# Mutating a nanobody against a DUF4440 protein

The target is a DUF4440 domain-containing protein from Actinomycetes, possibly one domain of a larger chain. Its site combines a partly hydrophobic helix, nearby loops, a short helix leading into a strand, and the C-terminal tail.

Target: MRELAERPENVPAVFAERFNAGDAAALAEIYEDGAVFVPEPGAPVTGAALHEANARFLGLGLPITVRPRHVYTAGDVALLVVDWAIEDAGITGTATDVARRGPDGRWRYVIDSPFGGKPVEPQAARA

Starting nanobody: QVQLVESGGALVQPGGSLRLSCAASGRPLIIINVRWYRQAPGKEREWVAYINFLTLSTLYEDSVKGRFTISRDDARNTVYLQMNSLKPEDTAVYYCAAKIVVRKKAHDYWGQGTQVTVSS

The two are predicted to dock like this:
């Protein structure tokens, strides 16, 4: 299993590898203790709720793919724009995430906003 | 073979309540996203409610906000629509639609609908 990222652009790949291995504990290590998860605009969650949401996706047993589009680094902080998909579930998004370099030189998510690029999933409601 | 089946539609008086169920059955499955729609006679089908798989947060069409509640019970592979303070304009056939993972592949399913009639 890949260690935590030494460069911010590699954080999504570490996430995908641990996610695809189905290892919830290893996945949780990618987040700072106070990390914020934003599953939809205006609805941040932390702590147990963050990990419960990832556990739901892990429970699908389906792989995620990630393609970093842009990574902007300012010192120990990076903004990541990442296209991702769980193709076999028909779930896709563009994440706008923030990662930070810790004292150990490793980068972890501080803000995980998987639909921050504005979800394109139709509500089907207005069709 | 997976099926999505609505139940709970009935005739009720204005101000009454109903709970609709949308149950998925068949092979081992996981319900991802569920939406409720309704179609009144002579009208186009309209979206009513949605529940997010990841967060369980909900969205509602404006005319049902505060009266309808969507929820899910993953252990029973069932999604519910609790309808309170029913009005004659809620009269419609109600459909559930879901994206369901079966054998690591997602497909879209529709139920056959359940009739709700609100009248004196």
């Amino acid at each position: 299993m890949r260690e935590l990222a030494e460069r911010p652009e590699n954080v999504p790949a570490v996430f995908a590898e641990r996610f695809n291995a189905g290892d919830a504990a290893a996945l949780a290590e990618i987040y700072e203790d106070g990390a914020v998860f934003v599953p939809e605009p205006g609805a941040p969650v932390t702590g147990a709720a963050l990990h419960e949401a990832n556990a739901r996706f892990l429970g699908l047993g389906l792989p995620i793919t990630v393609r970093p589009r842009h990574v902007y680094t300012a010192g120990d902080v990076a903004l990541l724009v990442v296209d991702w998909a769980i193709e076999d579930a028909g779930i896709t998004g563009t994440a706008t995430d923030v990662a930070r370099r810790g004292p150990d030189g490793r980068w972890r998510y501080v803000i995980d906003s998987p639909f921050g690029g504005k979800p394109v999933e139709p509500q089907a409601a207005r069709a | 073979q997976v099926q999505l089946v609505e139940s709970g539609g009935a005739l009720v008086q204005p101000g009454g309540s109903l709970r609709l169920s949308c149950a998925a059955s068949g092979r081992p499955l996981i319900i991802i996203n569920v939406r409720w729609y309704r179609q009144a006679p002579g009208k186009e089908r309209e979206w009513v409610a949605y529940i997010n798989f990841l967060t369980l947060s909900t969205l509602y069409e404006d005319s049902v906000k505060g009266r309808f509640t969507i929820s899910r019970d993953d252990a029973r592979n069932t999604v519910y629509l609790q309808m309170n303070s029913l009005k004659p304009e809620d009269t419609a056939v109600y459909y559930c639609a879901a994206k369901i993972v079966v054998r690591k592949k997602a497909h879209d399913y529709w139920g056959q609908g359940t009739q709700v009639t609100v009248s004196s």

All structures and effects here are computed, with no experimental confirmation. Numbering is sequential along each chain and follows no antibody scheme.

Initially, the binder's CDR2 lies against target P39 and the helix around F57, CDR3 meets L62, D88 and A89, and CDR1 touches L60, I91 and A124. Each variant is compared with the template, the best design so far.

## L54Y

Problem: Rate L54Y for predicted binding: helps, hurts, or neutral?

Solution: Hurts, so the template stays. Binder L54 rests against target F37, A53 and F57, with a backbone hydrogen bond to R56. With tyrosine, the binder cannot be placed reliably; the larger ring may not fit.

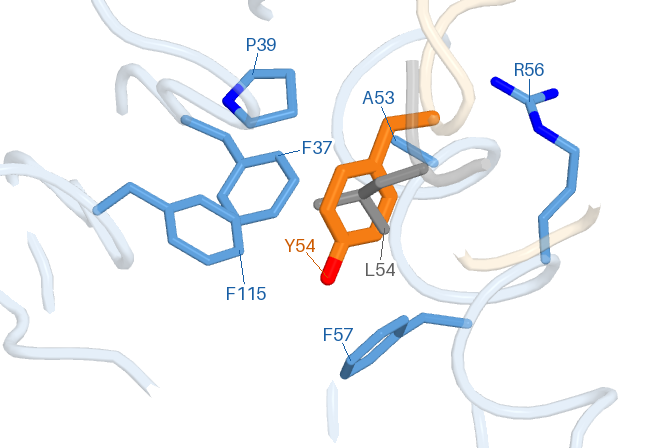
L54Y near target F37, A53, R56 and F57, with the old side chain gray, the new one orange and target residues blue. Only one of the repeated predictions is pictured each time, with dashes for its possible hydrogen bonds; the text counts only contacts that most of the models share.

## L29F

Problem: Is L29F likely to make the binder stickier toward the target?

Solution: Yes, it is predicted to be much stickier and becomes the template. Neither residue at this CDR1 position steadily touches the target. Binder L54 gains packing against target R56 and L60 while binder F53 eases off R56, so phenylalanine may act by repositioning the loops.

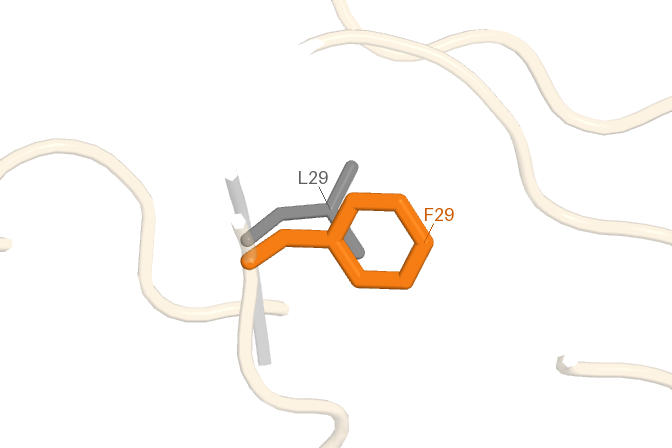
L29F, with no target residue close enough to draw.

## V101L/R103D

Problem: Say we engineer V101L/R103D into CDR3. Gain, loss, or no real change in binding?

Solution: A predicted gain, and both mutations carry forward. Binder V101 touches target L62, whereas the longer leucine also reaches L60. Position 103 makes no lasting contact either way. Extra hydrophobic packing is plausible, but neither mutation is tested alone.

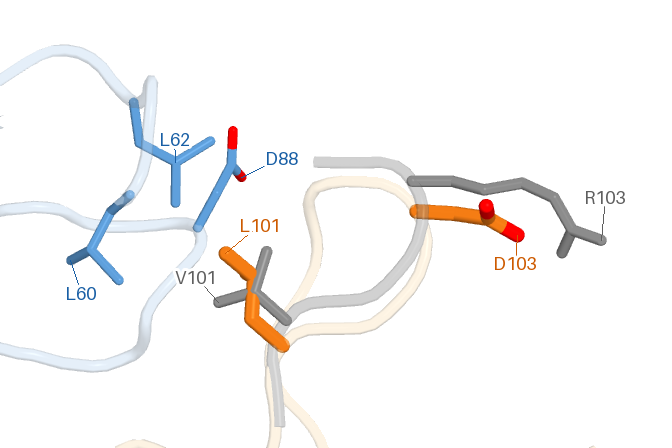
V101L/R103D near target L60, L62 and D88.

## T55S/L59I

Problem: Does T55S/L59I help predicted binding, hurt it, or leave it alone?

Solution: It hurts badly and is dropped. In CDR2, S55 keeps threonine's contact with target P39 but loses F57, perhaps for want of a methyl group. Binder residue 59 still grazes target E40 but no longer V120. Binder L54 also loses its hydrogen bond to target R56, and binder R72 approaches that like charge. A new hydrogen bond from binder N52 to E40 evidently does not compensate. Either mutation could be responsible.

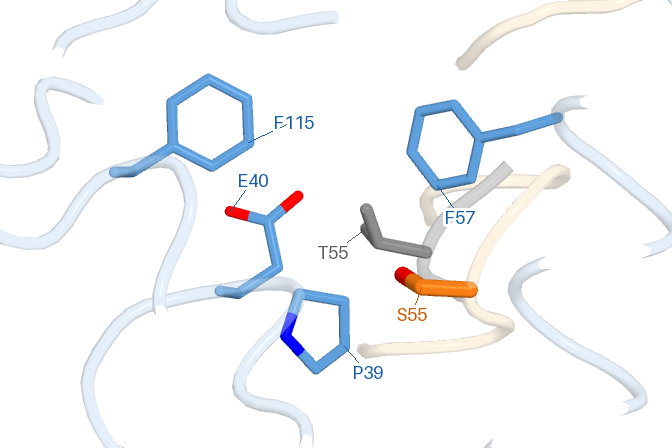
T55S near target P39, E40, F57 and F115.

## K104I

Problem: Should we expect K104I to make the binder stickier?

Solution: No, it is predicted to be far less sticky, so lysine stays. In CDR3, K104 leans on target L62. Isoleucine might seem a natural partner for leucine, yet no dependable complex emerges. Lysine's flexible stem and water-friendly tip may suit this spot better.

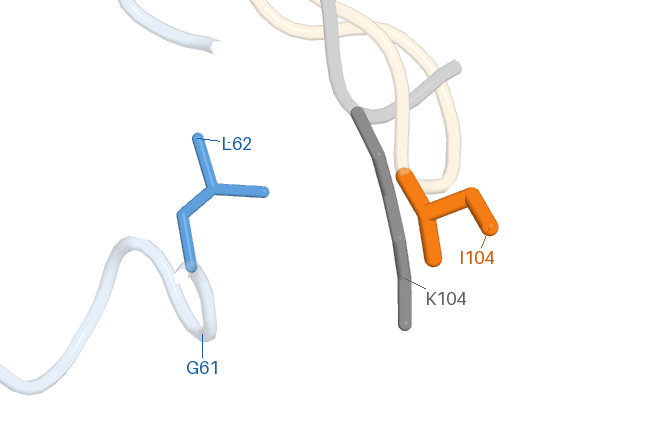
K104I near target G61 and L62.

## L54E/L101W

Problem: Suppose we introduce L54E/L101W. Gain, loss, or no real change?

Solution: A large predicted loss, and both leucines stay. Binder L54 covers target R56, F57 and L60, while L101 covers L60 and L62. The variant has no trustworthy placement. Burying a charge, adding a bulky ring, or both could be the cause.

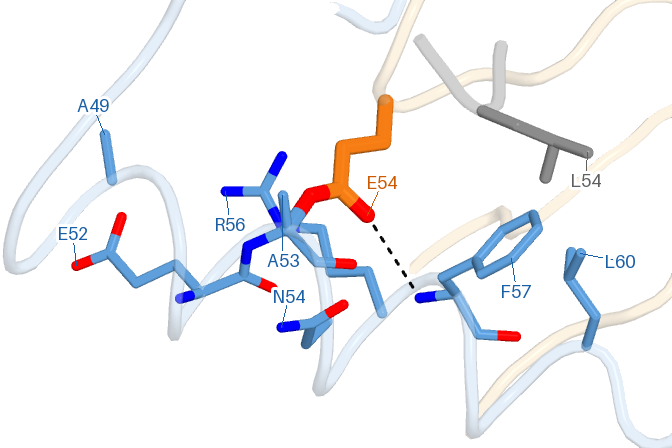
L54E near target A53, R56, F57 and L60.

## F53Q

Problem: Rate F53Q for modelled binding: helps, hurts, or neutral?

Solution: Hurts greatly, and it is discarded. Binder F53 only brushes target R56, yet glutamine leaves the binding position uncertain. Direct contacts do not explain this; the ring may support CDR2's shape.

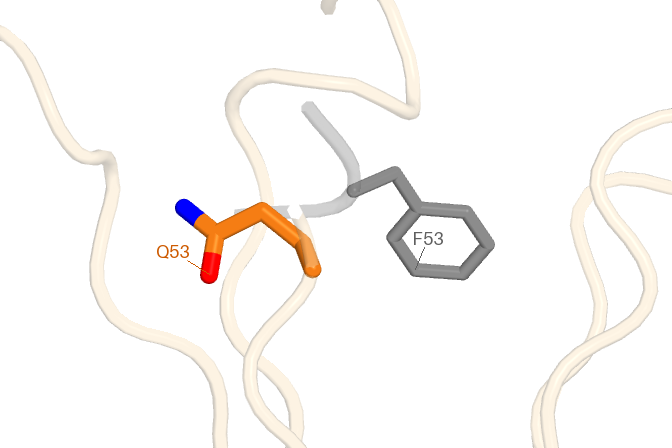
F53Q, with no target residue near enough to show.

## T58I

Problem: Is T58I likely to tighten the binder's grip?

Solution: Yes, predicted binding improves, and T58I joins the template. Neither side chain at this CDR2 position holds a target contact, and binder I32 loses its packing against target I91. The contacts leave the gain unexplained.

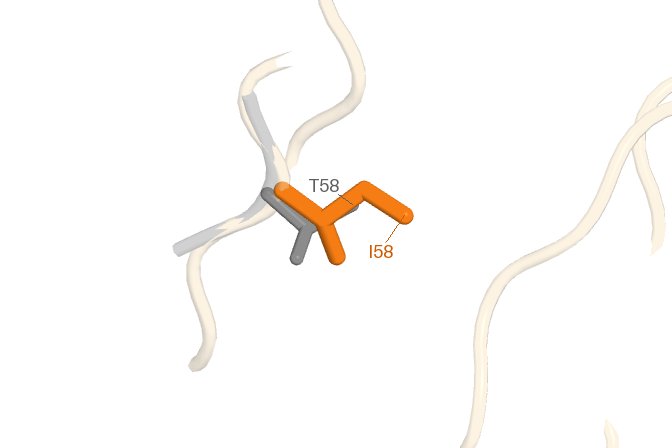
T58I, with no target residue within drawing range.

## F53L

Problem: Say we put F53L into the binder. Gain, loss, or no real change?

Solution: A predicted loss, so phenylalanine stays. Leucine likewise just skims target R56, and binder framework residue Y37 loses contact with target A124. Since glutamine also fares poorly, the aromatic ring may matter beyond its hydrophobicity.

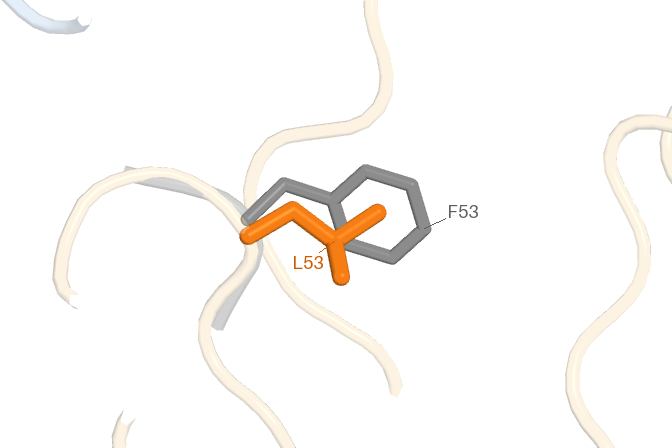
F53L, with no target residue close enough to appear.

## T55I

Problem: Is T55I helpful, harmful, or neutral for predicted binding?

Solution: Harmful, so threonine stays. Isoleucine keeps the contacts with target P39 and F57, though binder Y37 leaves target A124. Taken with the serine variant, this may mean the position suits threonine's particular size and polarity.

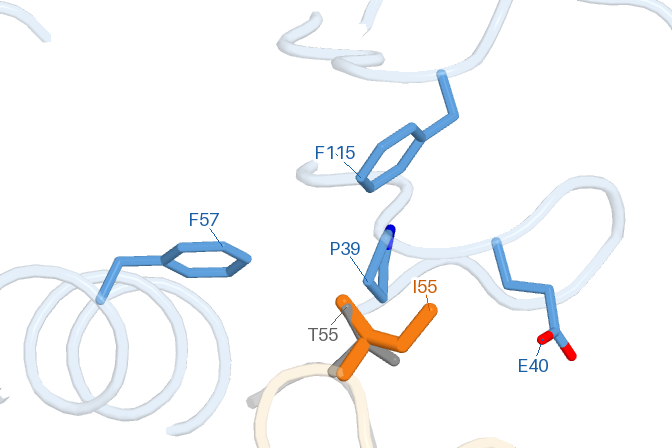
T55I near target P39, E40, F57 and F115.

## A106R

Problem: Is A106R likely to make the binder stickier?

Solution: No, it is predicted to be much less sticky and is dropped. In CDR3, A106 touches target A89 and forms a backbone-to-backbone hydrogen bond with D88. Arginine packs against A89 and G90 but bonds to the E87 backbone instead. Binder K105 loses its salt bridge to D88, and K99 its hydrogen bond to G90. The long side chain may disturb the loop's alignment.

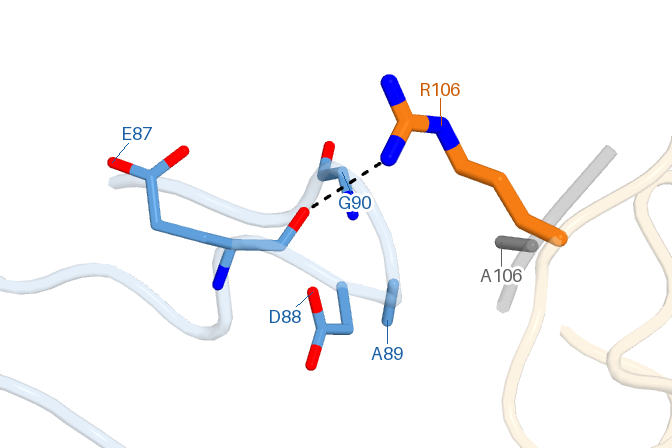
A106R near target E87, D88, A89 and G90.

## L54M/S57R

Problem: Suppose CDR2 carries L54M/S57R. Gain, loss, or no real change?

Solution: A large predicted loss, and neither is kept. Methionine preserves leucine's contacts, and arginine replaces serine's hydrogen bond to target E40 with packing and a salt bridge. However, binder T55 loses target F57. Crowding is possible, but the contacts explain the size of the loss poorly and single out neither mutation.

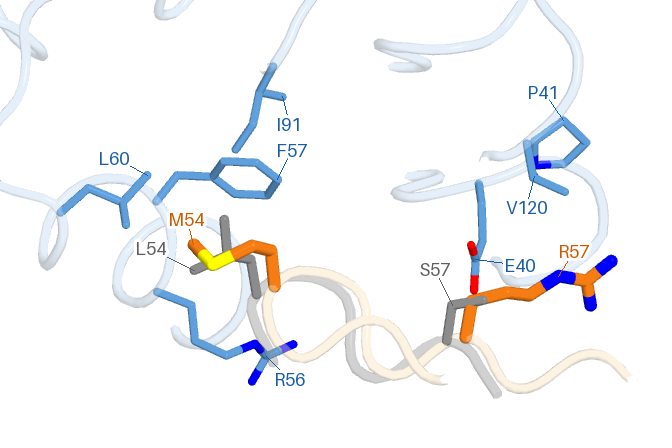
L54M/S57R near target E40, R56, F57 and L60.

## A106G

Problem: Rate A106G for predicted binding: helps, hurts, or neutral?

Solution: Neutral, so the template stands. Glycine gives up packing against target A89 but retains the backbone bond to D88. Binder L101 picks up A89, perhaps compensating, while CDR1 contacts shuffle.

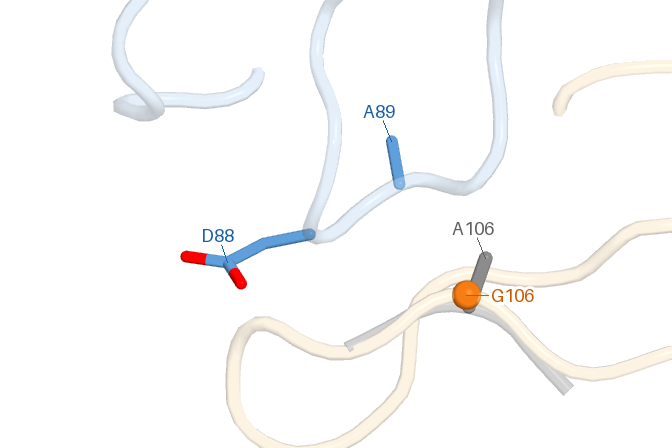
A106G near target D88 and A89.

## R35V

Problem: Is R35V expected to strengthen binding?

Solution: No, predicted binding is about the same, and arginine stays. Binder R35, in CDR1, lies against target Q123 and A127, whereas valine meets P122. Binder K99 also loses its bond to target G90, suggesting these contacts are negotiable.

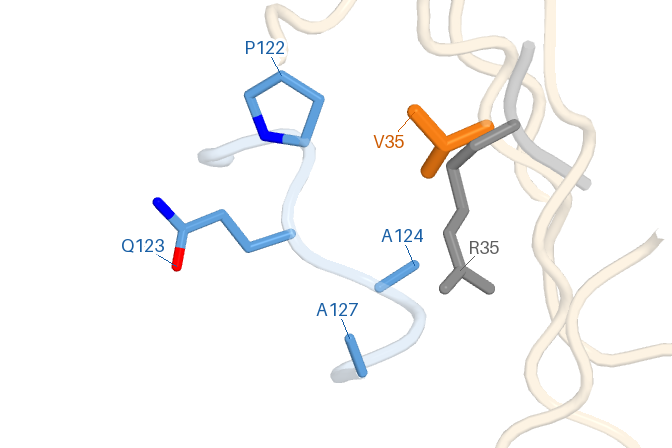
R35V near target P122, Q123, A124 and A127.

## D108F

Problem: Say we engineer D108F into CDR3. Gain, loss, or no real change?

Solution: No real change is predicted, and it is not kept. Neither residue engages the target steadily. Binder K99 gains a hydrogen bond to the target's A89 backbone, while Y37 loses target A124.

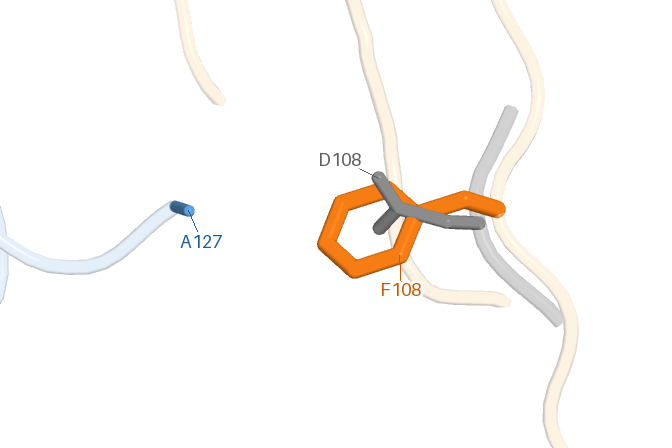
D108F near target A127.

## A106H

Problem: Does A106H help modelled binding, hurt it, or neither?

Solution: Neither, so alanine stays. Histidine keeps the backbone bond to target D88 and spreads over D88, A89 and G90. Alanine, glycine and histidine all preserve that bond while arginine does not, suggesting it matters more than side-chain packing.

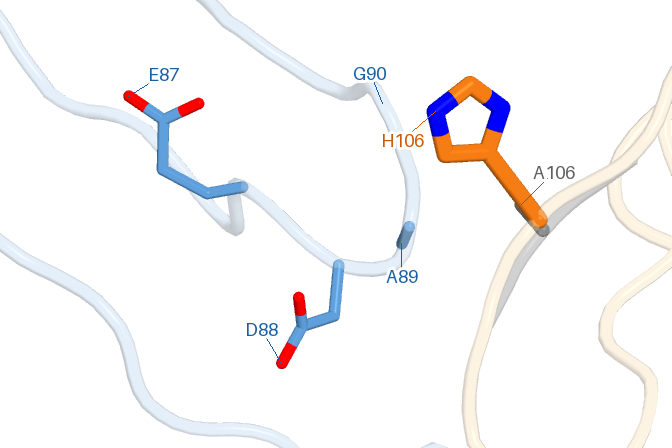
A106H near target E87, D88, A89 and G90.

## L101K

Problem: Is L101K likely to make the binder stickier?

Solution: No, predicted binding is roughly unchanged, and leucine stays. Lysine still lies against target L62 and trades packing on L60 for a hydrogen bond to its backbone. Binder I32 gains L60, while K104 loses L62 and K105 its salt bridge to target D88. These changes may cancel.

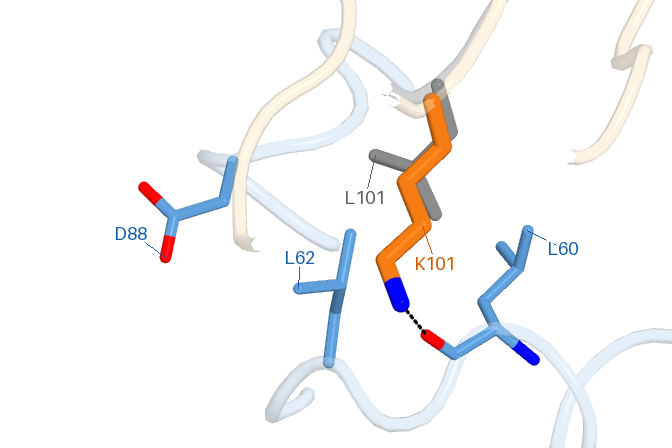
L101K near target L60, L62 and D88.

## What this target wants

The best design carries L29F/T58I/V101L/R103D. It is predicted to bind far better than the start, with a confidently modelled interface.

Final nanobody: QVQLVESGGALVQPGGSLRLSCAASGRPFIIINVRWYRQAPGKEREWVAYINFLTLSILYEDSVKGRFTISRDDARNTVYLQMNSLKPEDTAVYYCAAKILVDKKAHDYWGQGTQVTVSS

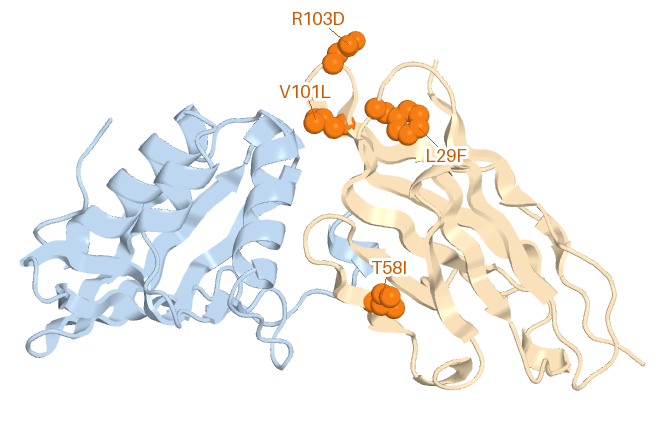
The final complex, with the target pale blue, the binder pale orange and the mutated side chains as orange spheres.

The predictions favor moderately sized side chains on the target's hydrophobic surface: binder L54 against R56, F57 and L60, T55 against P39 and F57, and L101 against L60 and L62, though lysine also serves at 101. Around these, they favor keeping binder S57 bonded to target E40, K104 beside L62, and a residue at 106 that preserves backbone pairing with D88.

They also favor binder F29, F53 and I58, which have little or no direct contact, while positions 35 and 108 tolerate the changes tried. They disfavor tyrosine at 54, glutamine or leucine at 53, isoleucine at 55 or 104, and arginine at 106, along with the pairs T55S/L59I, L54E/L101W and L54M/S57R.